# Sequence edits in a minibinder against a Kangiellaceae pRiA4b ORF-3 family protein

Target sequence: MSTKTQHMLHLHIELEHLNLPVWRDILIDPNANLEDLHYSIQAIFGWEDYQQHEFQINGKRYGYIDPEGDGDEKWLNEANIAITDVLKNKDDSIEYTYDFADHWHHKITFVGFSDTQSDSYVECIDGKNACPPEDAGGVAGYEHLLNVLRSPNHFEHDEVSTWFGEGFSPNRFSIAEANTSLQDSFSYEDE

Starting binder sequence: MELTEEEQRFFDYAVDVAAKEMPGLSHDEHVRIVRDALEKYRATPSRVALEPYRRTLAAVRRRARALR

A model of the two together, with the target as the first chain:
């Protein structure tokens, strides 16, 4: 049964260093932790968590801790940190990096609390431009691929166009697709 | 084991990770390690769709550490 109004965390998530600004705004449950935030970022950026990630917050590093491991990971456990423990005041920010080879750096900024009538755990409410696909080769690689894509006479153009897939545009963003990805990510159950 | 198209992409990636982390093992051993882990974790209840893949990779890396 849904509530009529929920008091949510409004986060602005910006992928850094690209020529085109790529960002997403989300509303997320105020009790969510950094692990939930990680999965939300993966969903709204269209990534599949194949690579490692970390949050960098006040000189500390948070990430995935293998529950069956021997505890020698370099991170603090992201599952133990509520978002509100580290983003407390308007305009507070933390950093998130996905893929230590491609170095996709993000700045996550607390915009404030926002009311919603959705009963979703997390919702994408705005965004701009397409996210780089997996294995694009970081900022430099992605910018090169876009230059090739924009140059129909380039000798690699057809290969790059096929790699991006039909209908890709660096300016394309669909709120509906972002929210479908979030719903799919958090609705998984093994029955 | 039958794999969806998405699971097959992940499987191929995880085998590549196993090969890089455990270069002294054969390709058949890499495949077996990844297959065993993926079968285990996709059978385990999870609230997040990506968690079985995340745990499979963790198991591969754990196995590699044990061999060193």
């Amino acid at each position: 049964m849904s509530t009529k109004t929920q008091h949510m965390l409004h986060l602005h998530i910006e992928l850094e260093h690209l020529n085109l600004p790529v960002w997403r705004d989300i509303l997320i449950d105020p009790n969510a932790n950094l692990e939930d935030l990680h999965y939300s970022i993966q969903a709204i950026f269209g990534w599949e968590d194949y690579q490692q990630h970390e949050f960098q917050i006040n000189g500390k590093r948070y990430g995935y801790i293998d529950p069956e491991g021997d505890g020698d990971e370099k991170w603090l456990n992201e599952a133990n940190i509520a978002i509100t423990d580290v983003l407390k005041n308007k305009d507070d920010s933390i950093e998130y990096t996905y893929d230590f080879a491609d170095h996709w750096h993000h700045k996550i900024t607390f915009v404030g609390f926002s009311d919603t009538q959705s009963d979703s755990y997390v919702e994408c409410i705005d965004g701009k431009n397409a996210c780089p696909p997996e294995d694009a080769g970081g900022v430099a690689g992605y910018e090169h691929l876009l230059n090739v894509l924009r140059s129909p006479n380039h000798f690699e153009h057809d290969e790059v166009s096929t790699w991006f897939g039909e209908g890709f545009s660096p300016n394309r963003f669909s709120i509906a697709e972002a929210n479908t990805s979030l719903q799919d990510s958090f609705s998984y159950e093994d029955e | 084991m039958e794999l969806t198209e998405e699971e097959q992409r992940f499987f191929d990636y995880a085998v590549d990770v196993a090969a890089k982390e455990m270069p002294g093992l054969s390709h058949d051993e890499h495949v077996r390690i990844v297959r065993d882990a993926l079968e285990k974790y996709r059978a385990t209840p999870s609230r997040v769709a990506l968690e079985p893949y995340r745990r499979t990779l963790a198991a591969v890396r754990r196995r590699a550490r044990a061999l060193r």

The target was a plasmid pRiA4b ORF-3 family protein from Kangiellaceae, or possibly one domain of it. The site was rich in acidic and aromatic residues. It included a helix bearing E35 and Y39, loop segments from E48 to Q52 and from Y64 to G69, and a stretch near the C-terminus from D184 to E189.

All structures and outcomes described here were computed, and none was measured. The binder, 68 residues long, initially could not be placed on the target with confidence. Each design was made from the best sequence so far, termed the template, and compared with it.

## F10Y

The binder was changed by F10Y in its first helix, and the predicted result was impaired binding. Tyrosine keeps the aromatic ring and adds a hydroxyl group. Neither version had a reliable placement on the target, so contacts could not explain the difference. The starting sequence remained the template.

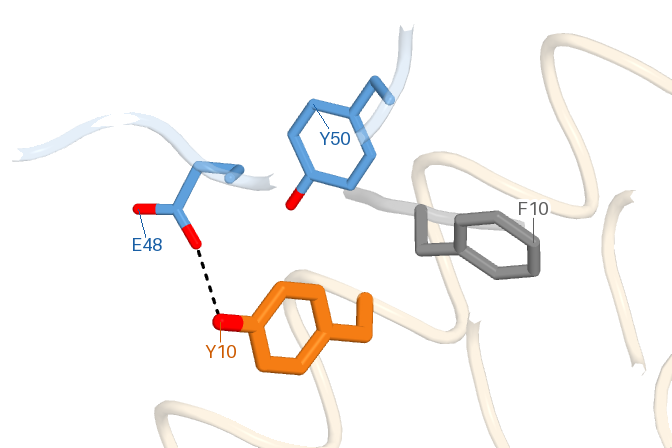
Binder edit F10Y, with the old side chain in gray, the new one in orange, and target residues E48 and Y50 in blue. Dashes in these pictures mark polar contacts in a single prediction; the text follows the consensus of the predictions, so the two can differ.

## S46E, R54L and R62M

After S46E in a loop and R54L and R62M in the third helix, the binder was expected to bind more loosely. Its position remained uncertain. Adding a carboxylate and removing two arginines may have been unfavorable near an acidic surface, but no single edit could be blamed. All three were discarded.

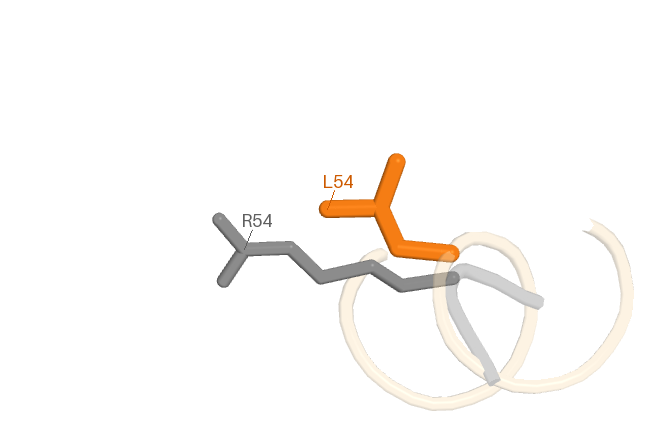
Binder edit R54L, with the earlier binder superimposed on the new pose and no target residue near enough to show.

## E51W

Relative to the template, E51W in the third helix weakened the predicted association with the target. A large indole replaced a carboxylate without producing a dependable complex, leaving no contacts to interpret. The glutamate was retained.

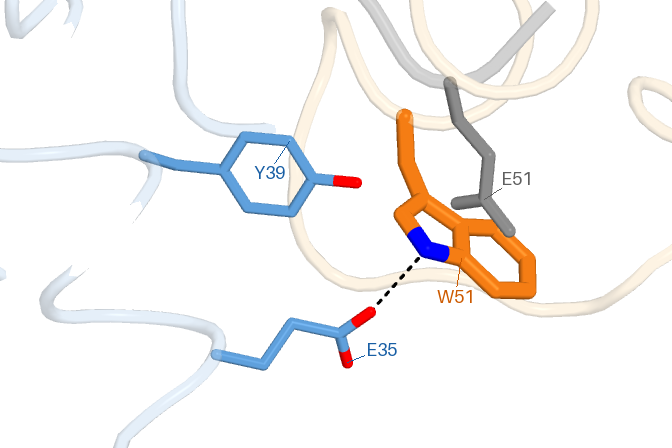
Binder edit E51W with target residues E35 and Y39.

## A49K

The loop edit A49K was followed by enhanced binding in the model. The binder now adopted a credible pose, in which its K49 rested against target S185 and formed a backbone-to-backbone hydrogen bond with it. Such a bond does not require lysine, so the benefit may have come from the longer side chain or its positive charge. This design became the template.

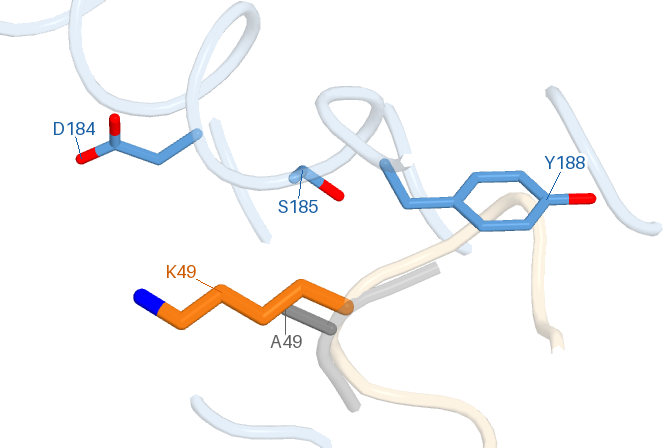
Binder edit A49K with target residues D184, S185 and Y188.

## Y13R

After Y13R in the first helix, the binder was predicted to bind more tightly. The tyrosine had lain against target Y50 and formed hydrogen bonds to the Y50 backbone and to target Q51. Arginine gave up these bonds but stayed against Y50 and added a salt bridge to target D135, while binder R61 took over hydrogen bonding to the Y50 backbone. A flat, cationic guanidinium group plausibly suited this mixture of aromatic and acidic neighbors. The edit was carried forward.

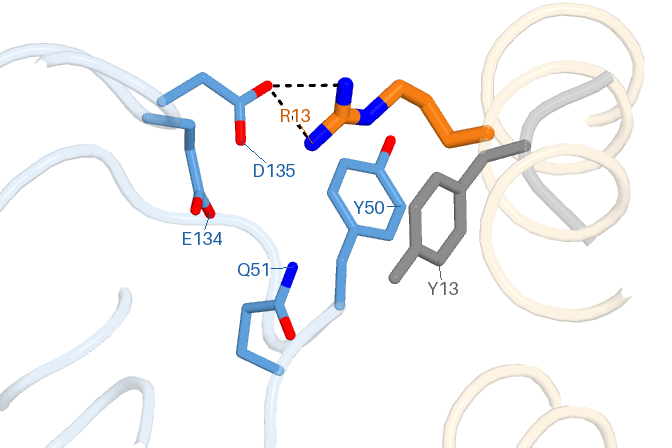
Binder edit Y13R with target residues Y50, Q51, E134 and D135.

## V17F, S46F and L50M

Compared with the template, the combination of V17F, S46F and L50M greatly weakened the modelled association. Binder V17 had grazed target Y50, binder S46 had brushed target S187 and Y188, and binder L50 had rested on target Y39. Afterwards the binder could no longer be placed reliably. The new rings may have crowded the interface, although the effects of the edits could not be separated. The template was unchanged.

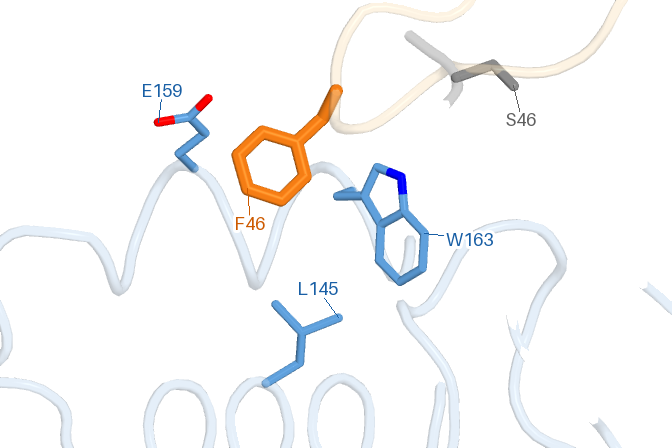
Binder edit S46F, with the earlier binder superimposed on the new pose and target residues L145, E159 and W163 shown.

## A43D, L50M and L57F

The binder was changed by A43D in a loop and by L50M and L57F in the third helix, and a large enhancement of binding was predicted. Binder position 43 had no stable target contact before or after. Binder M50 lay against target Y39 as leucine had, whereas F57 kept the contact with target Y50 and extended it to D49. Binder R13 also switched its salt bridge from target D135 to E48.

The broader ring at position 57 may have covered the target loop more fully, but the gain belonged to the three edits together, and all entered the template. L50M had also been part of the preceding design, showing that an unfavorable combination need not rule out each of its members.

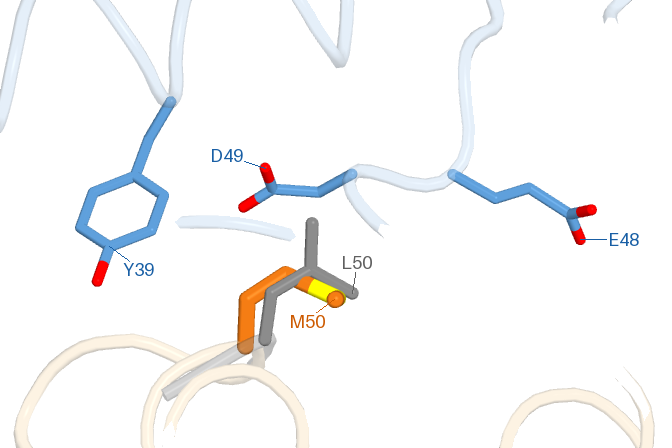
Binder edit L50M with target residues Y39, E48 and D49.

## V48D

After the loop edit V48D, much looser binding was expected. The valine had sat against target Y39, and with aspartate the complex lost its well-defined arrangement. Pressing a carboxylate against an aromatic ring in an already acidic site probably carried a high cost. Valine was kept.

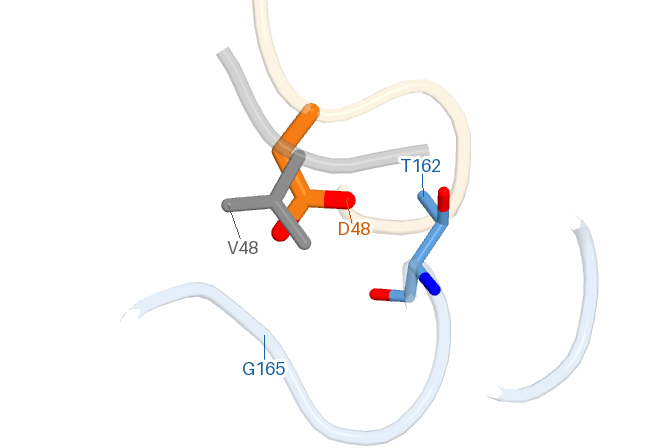
Binder edit V48D, with the earlier binder superimposed on the new pose and target residues T162 and G165 shown.

## F10R

Relative to the template, F10R sharply weakened the computed association. The phenylalanine had leaned on target E48, whereas arginine made only a glancing contact and formed no salt bridge there, despite its complementary charge. Binder R13 regained its bridge to target D135, but this apparently did not make up for the lost ring. The edit was rejected.

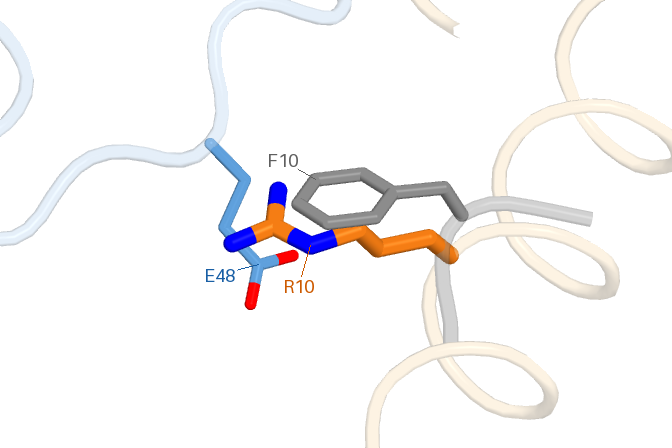
Binder edit F10R with target residue E48.

## S46F

Introduced alone, S46F led to a large predicted impairment of binding. A marginal contact with target E189 gave way to an equally light one with Y188. Elsewhere, binder R55 lost its salt bridge to target E68 and settled against target P67. The bulky ring may therefore have acted indirectly, by altering the loop and shifting the binder. Serine was retained.

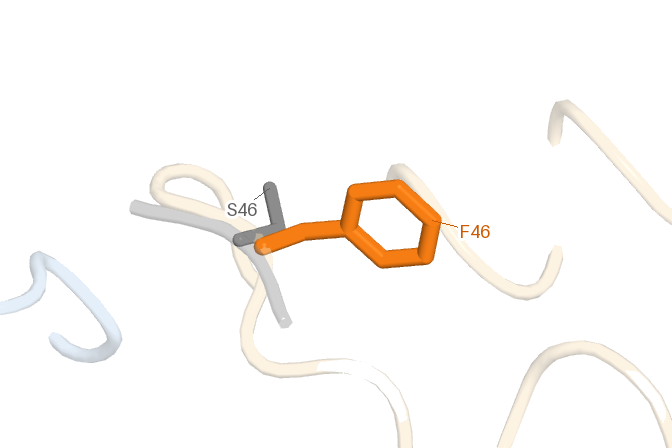
Binder edit S46F, with no target residue near enough to show.

## K49H

After K49H, the binder was predicted to hold the target more loosely. Histidine preserved both the backbone hydrogen bond and the close contact with target S185. Binder R13 gained a salt bridge to target D135, and binder R55 a contact with target P67. These changes did not explain the decline, which may have reflected the largely neutral state of histidine. Lysine stayed in the template.

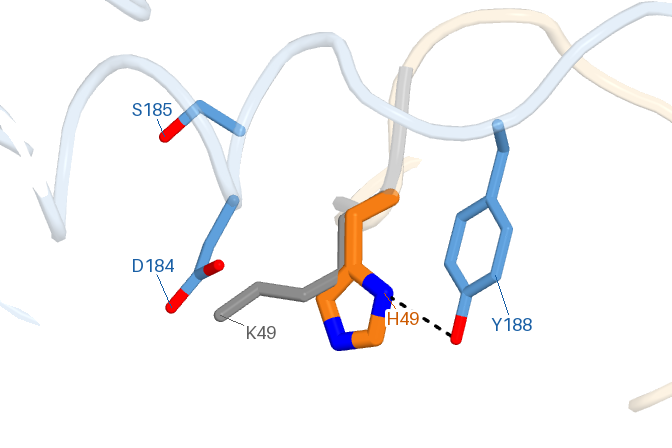
Binder edit K49H with target residues D184, S185 and Y188.

## F57M

Against the template, F57M weakened the modelled association. Methionine still met target Y50 but no longer reached D49, and binder R9 lost its salt bridge to target E48. Binder R55 and R62 gained contacts with target P67 and D66, respectively. The result suggested that a rigid ring fitted here better than a flexible chain, and phenylalanine was kept.

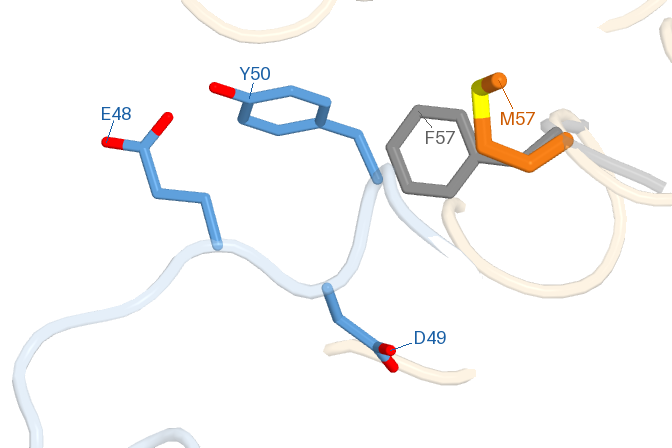
Binder edit F57M with target residues E48, D49 and Y50.

## K49A

The binder was changed by the reversion K49A, and predicted binding was severely impaired. Alanine maintained the contact and backbone hydrogen bond with target S185, while binder R55 came against target P67, so the contacts again offered no explanation. The loss with both alanine and histidine was consistent with a longer-range attraction between lysine and the acidic target. The reversion was not adopted.

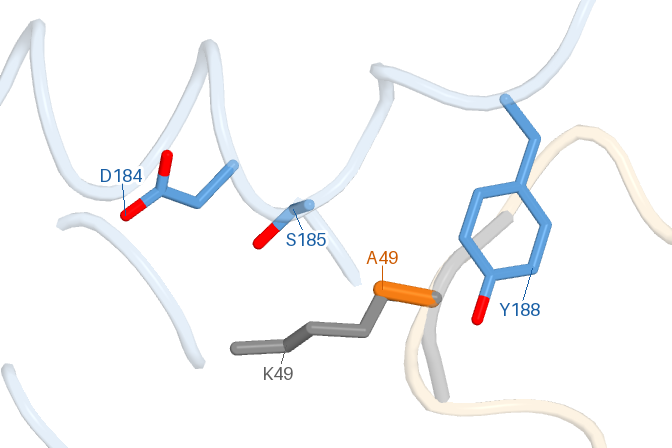
Binder edit K49A with target residues D184, S185 and Y188.

## M50F

After M50F, the binder was expected to bind far more loosely. Phenylalanine touched target S185 as well as Y39, and binder S46 gained a backbone-to-backbone hydrogen bond with target E189. However, binder V17 lost its packing against target Y50, as did binder F57 against target D49. The larger ring may have tilted the binder toward the target's C-terminal stretch at the expense of these contacts. Methionine was retained.

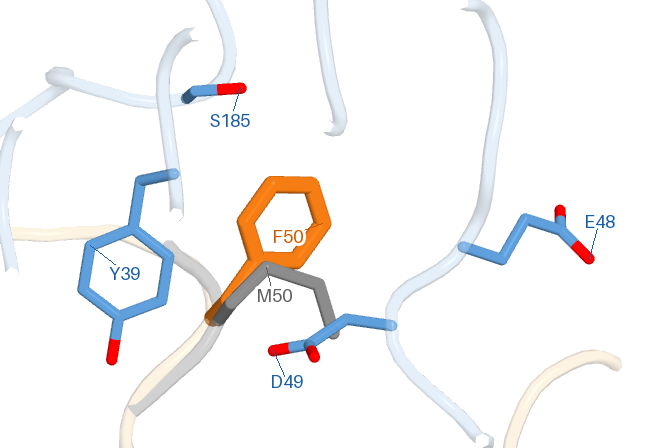
Binder edit M50F with target residues Y39, E48, D49 and S185.

## R13Q

Relative to the template, R13Q greatly weakened the predicted association. Glutamine still lay against target Y50 but, being neutral, could not maintain the salt bridge to target E48. Together with the earlier advantage of arginine over tyrosine, this pointed to a role for positive charge at this position. The edit was discarded.

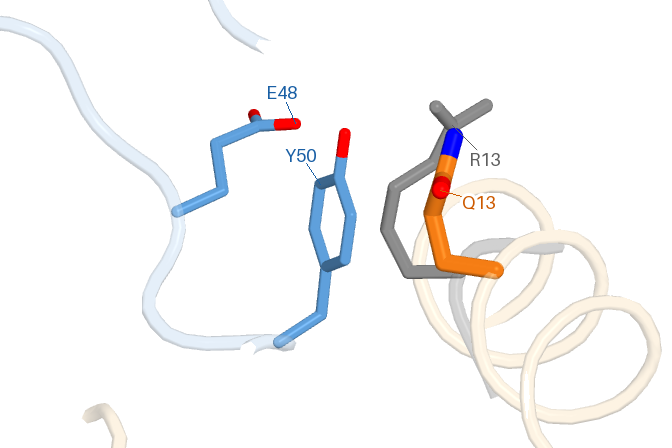
Binder edit R13Q with target residues E48 and Y50.

## K20R

The first helix was changed by K20R, with essentially no net effect on computed binding. Lysine had only skimmed target Q51 and A101, whereas arginine formed a hydrogen bond to Q51. At the edge of an interface, such a bond may do little more than replace one to water. The template kept its lysine.

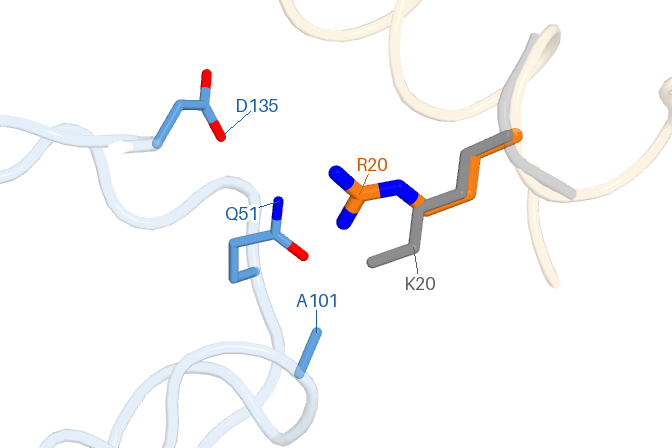
Binder edit K20R with target residues Q51, A101 and D135.

## D43Y

After the loop edit D43Y, looser binding was predicted. Neither residue engaged the target consistently, so the contacts left the result unexplained, although an effect on the shape of the binder's loop was possible. Aspartate was retained.

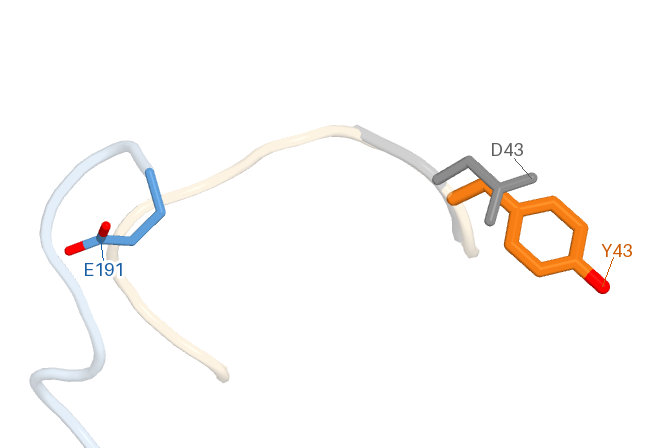
Binder edit D43Y with target residue E191.

## The resulting design

The best design overall carried Y13R, A43D, A49K, L50M and L57F. It had a confidently modelled interface and was predicted to bind far better than the starting sequence.

Final binder sequence: MELTEEEQRFFDRAVDVAAKEMPGLSHDEHVRIVRDALEKYRDTPSRVKMEPYRRTFAAVRRRARALR

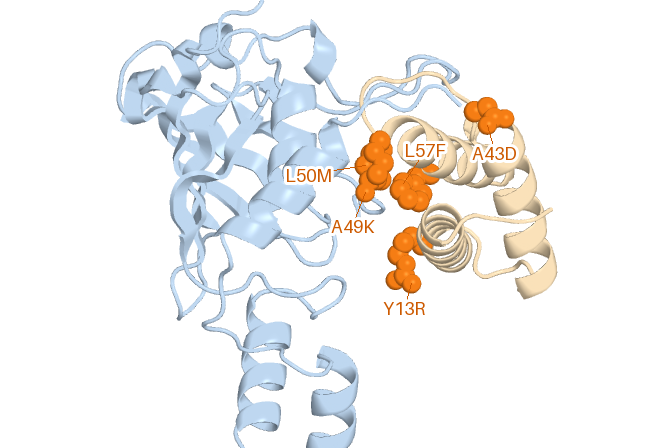
The final complex, with the target in pale blue, the binder in pale orange, and side chains that differ from the start as orange spheres.

## What the predictions favored

The predictions favored nonpolar side chains of suitable size against the target's tyrosines and nearby loop residues. Binder V48 and a flexible M50 covered target Y39, binder V17 and an aromatic F57 met target Y50, and the ring of binder F10 lay on target E48.

Around these contacts, the preferred binder offered positive charge to the target's carboxylates. Binder R9 and R13 paired with target E48, binder R54 with target E35 and E78, and binder K40, R55 and R62 with target E68. Single edits most clearly supported arginine at position 13 and lysine at position 49, although the latter formed no salt bridge. Hydrogen bonds also tied binder K49 and R61 to the target backbone at S185 and Y50, respectively.

The predictions disfavored a carboxylate at binder position 48, phenylalanine at 46 or 50, replacement of the phenylalanines at 10 and 57, loss of charge at 13 or 49, and tyrosine in place of aspartate at 43. They generally favored preserving the fit against target Y39 and the E48 to Y50 loop over adding contacts at the margins of the site.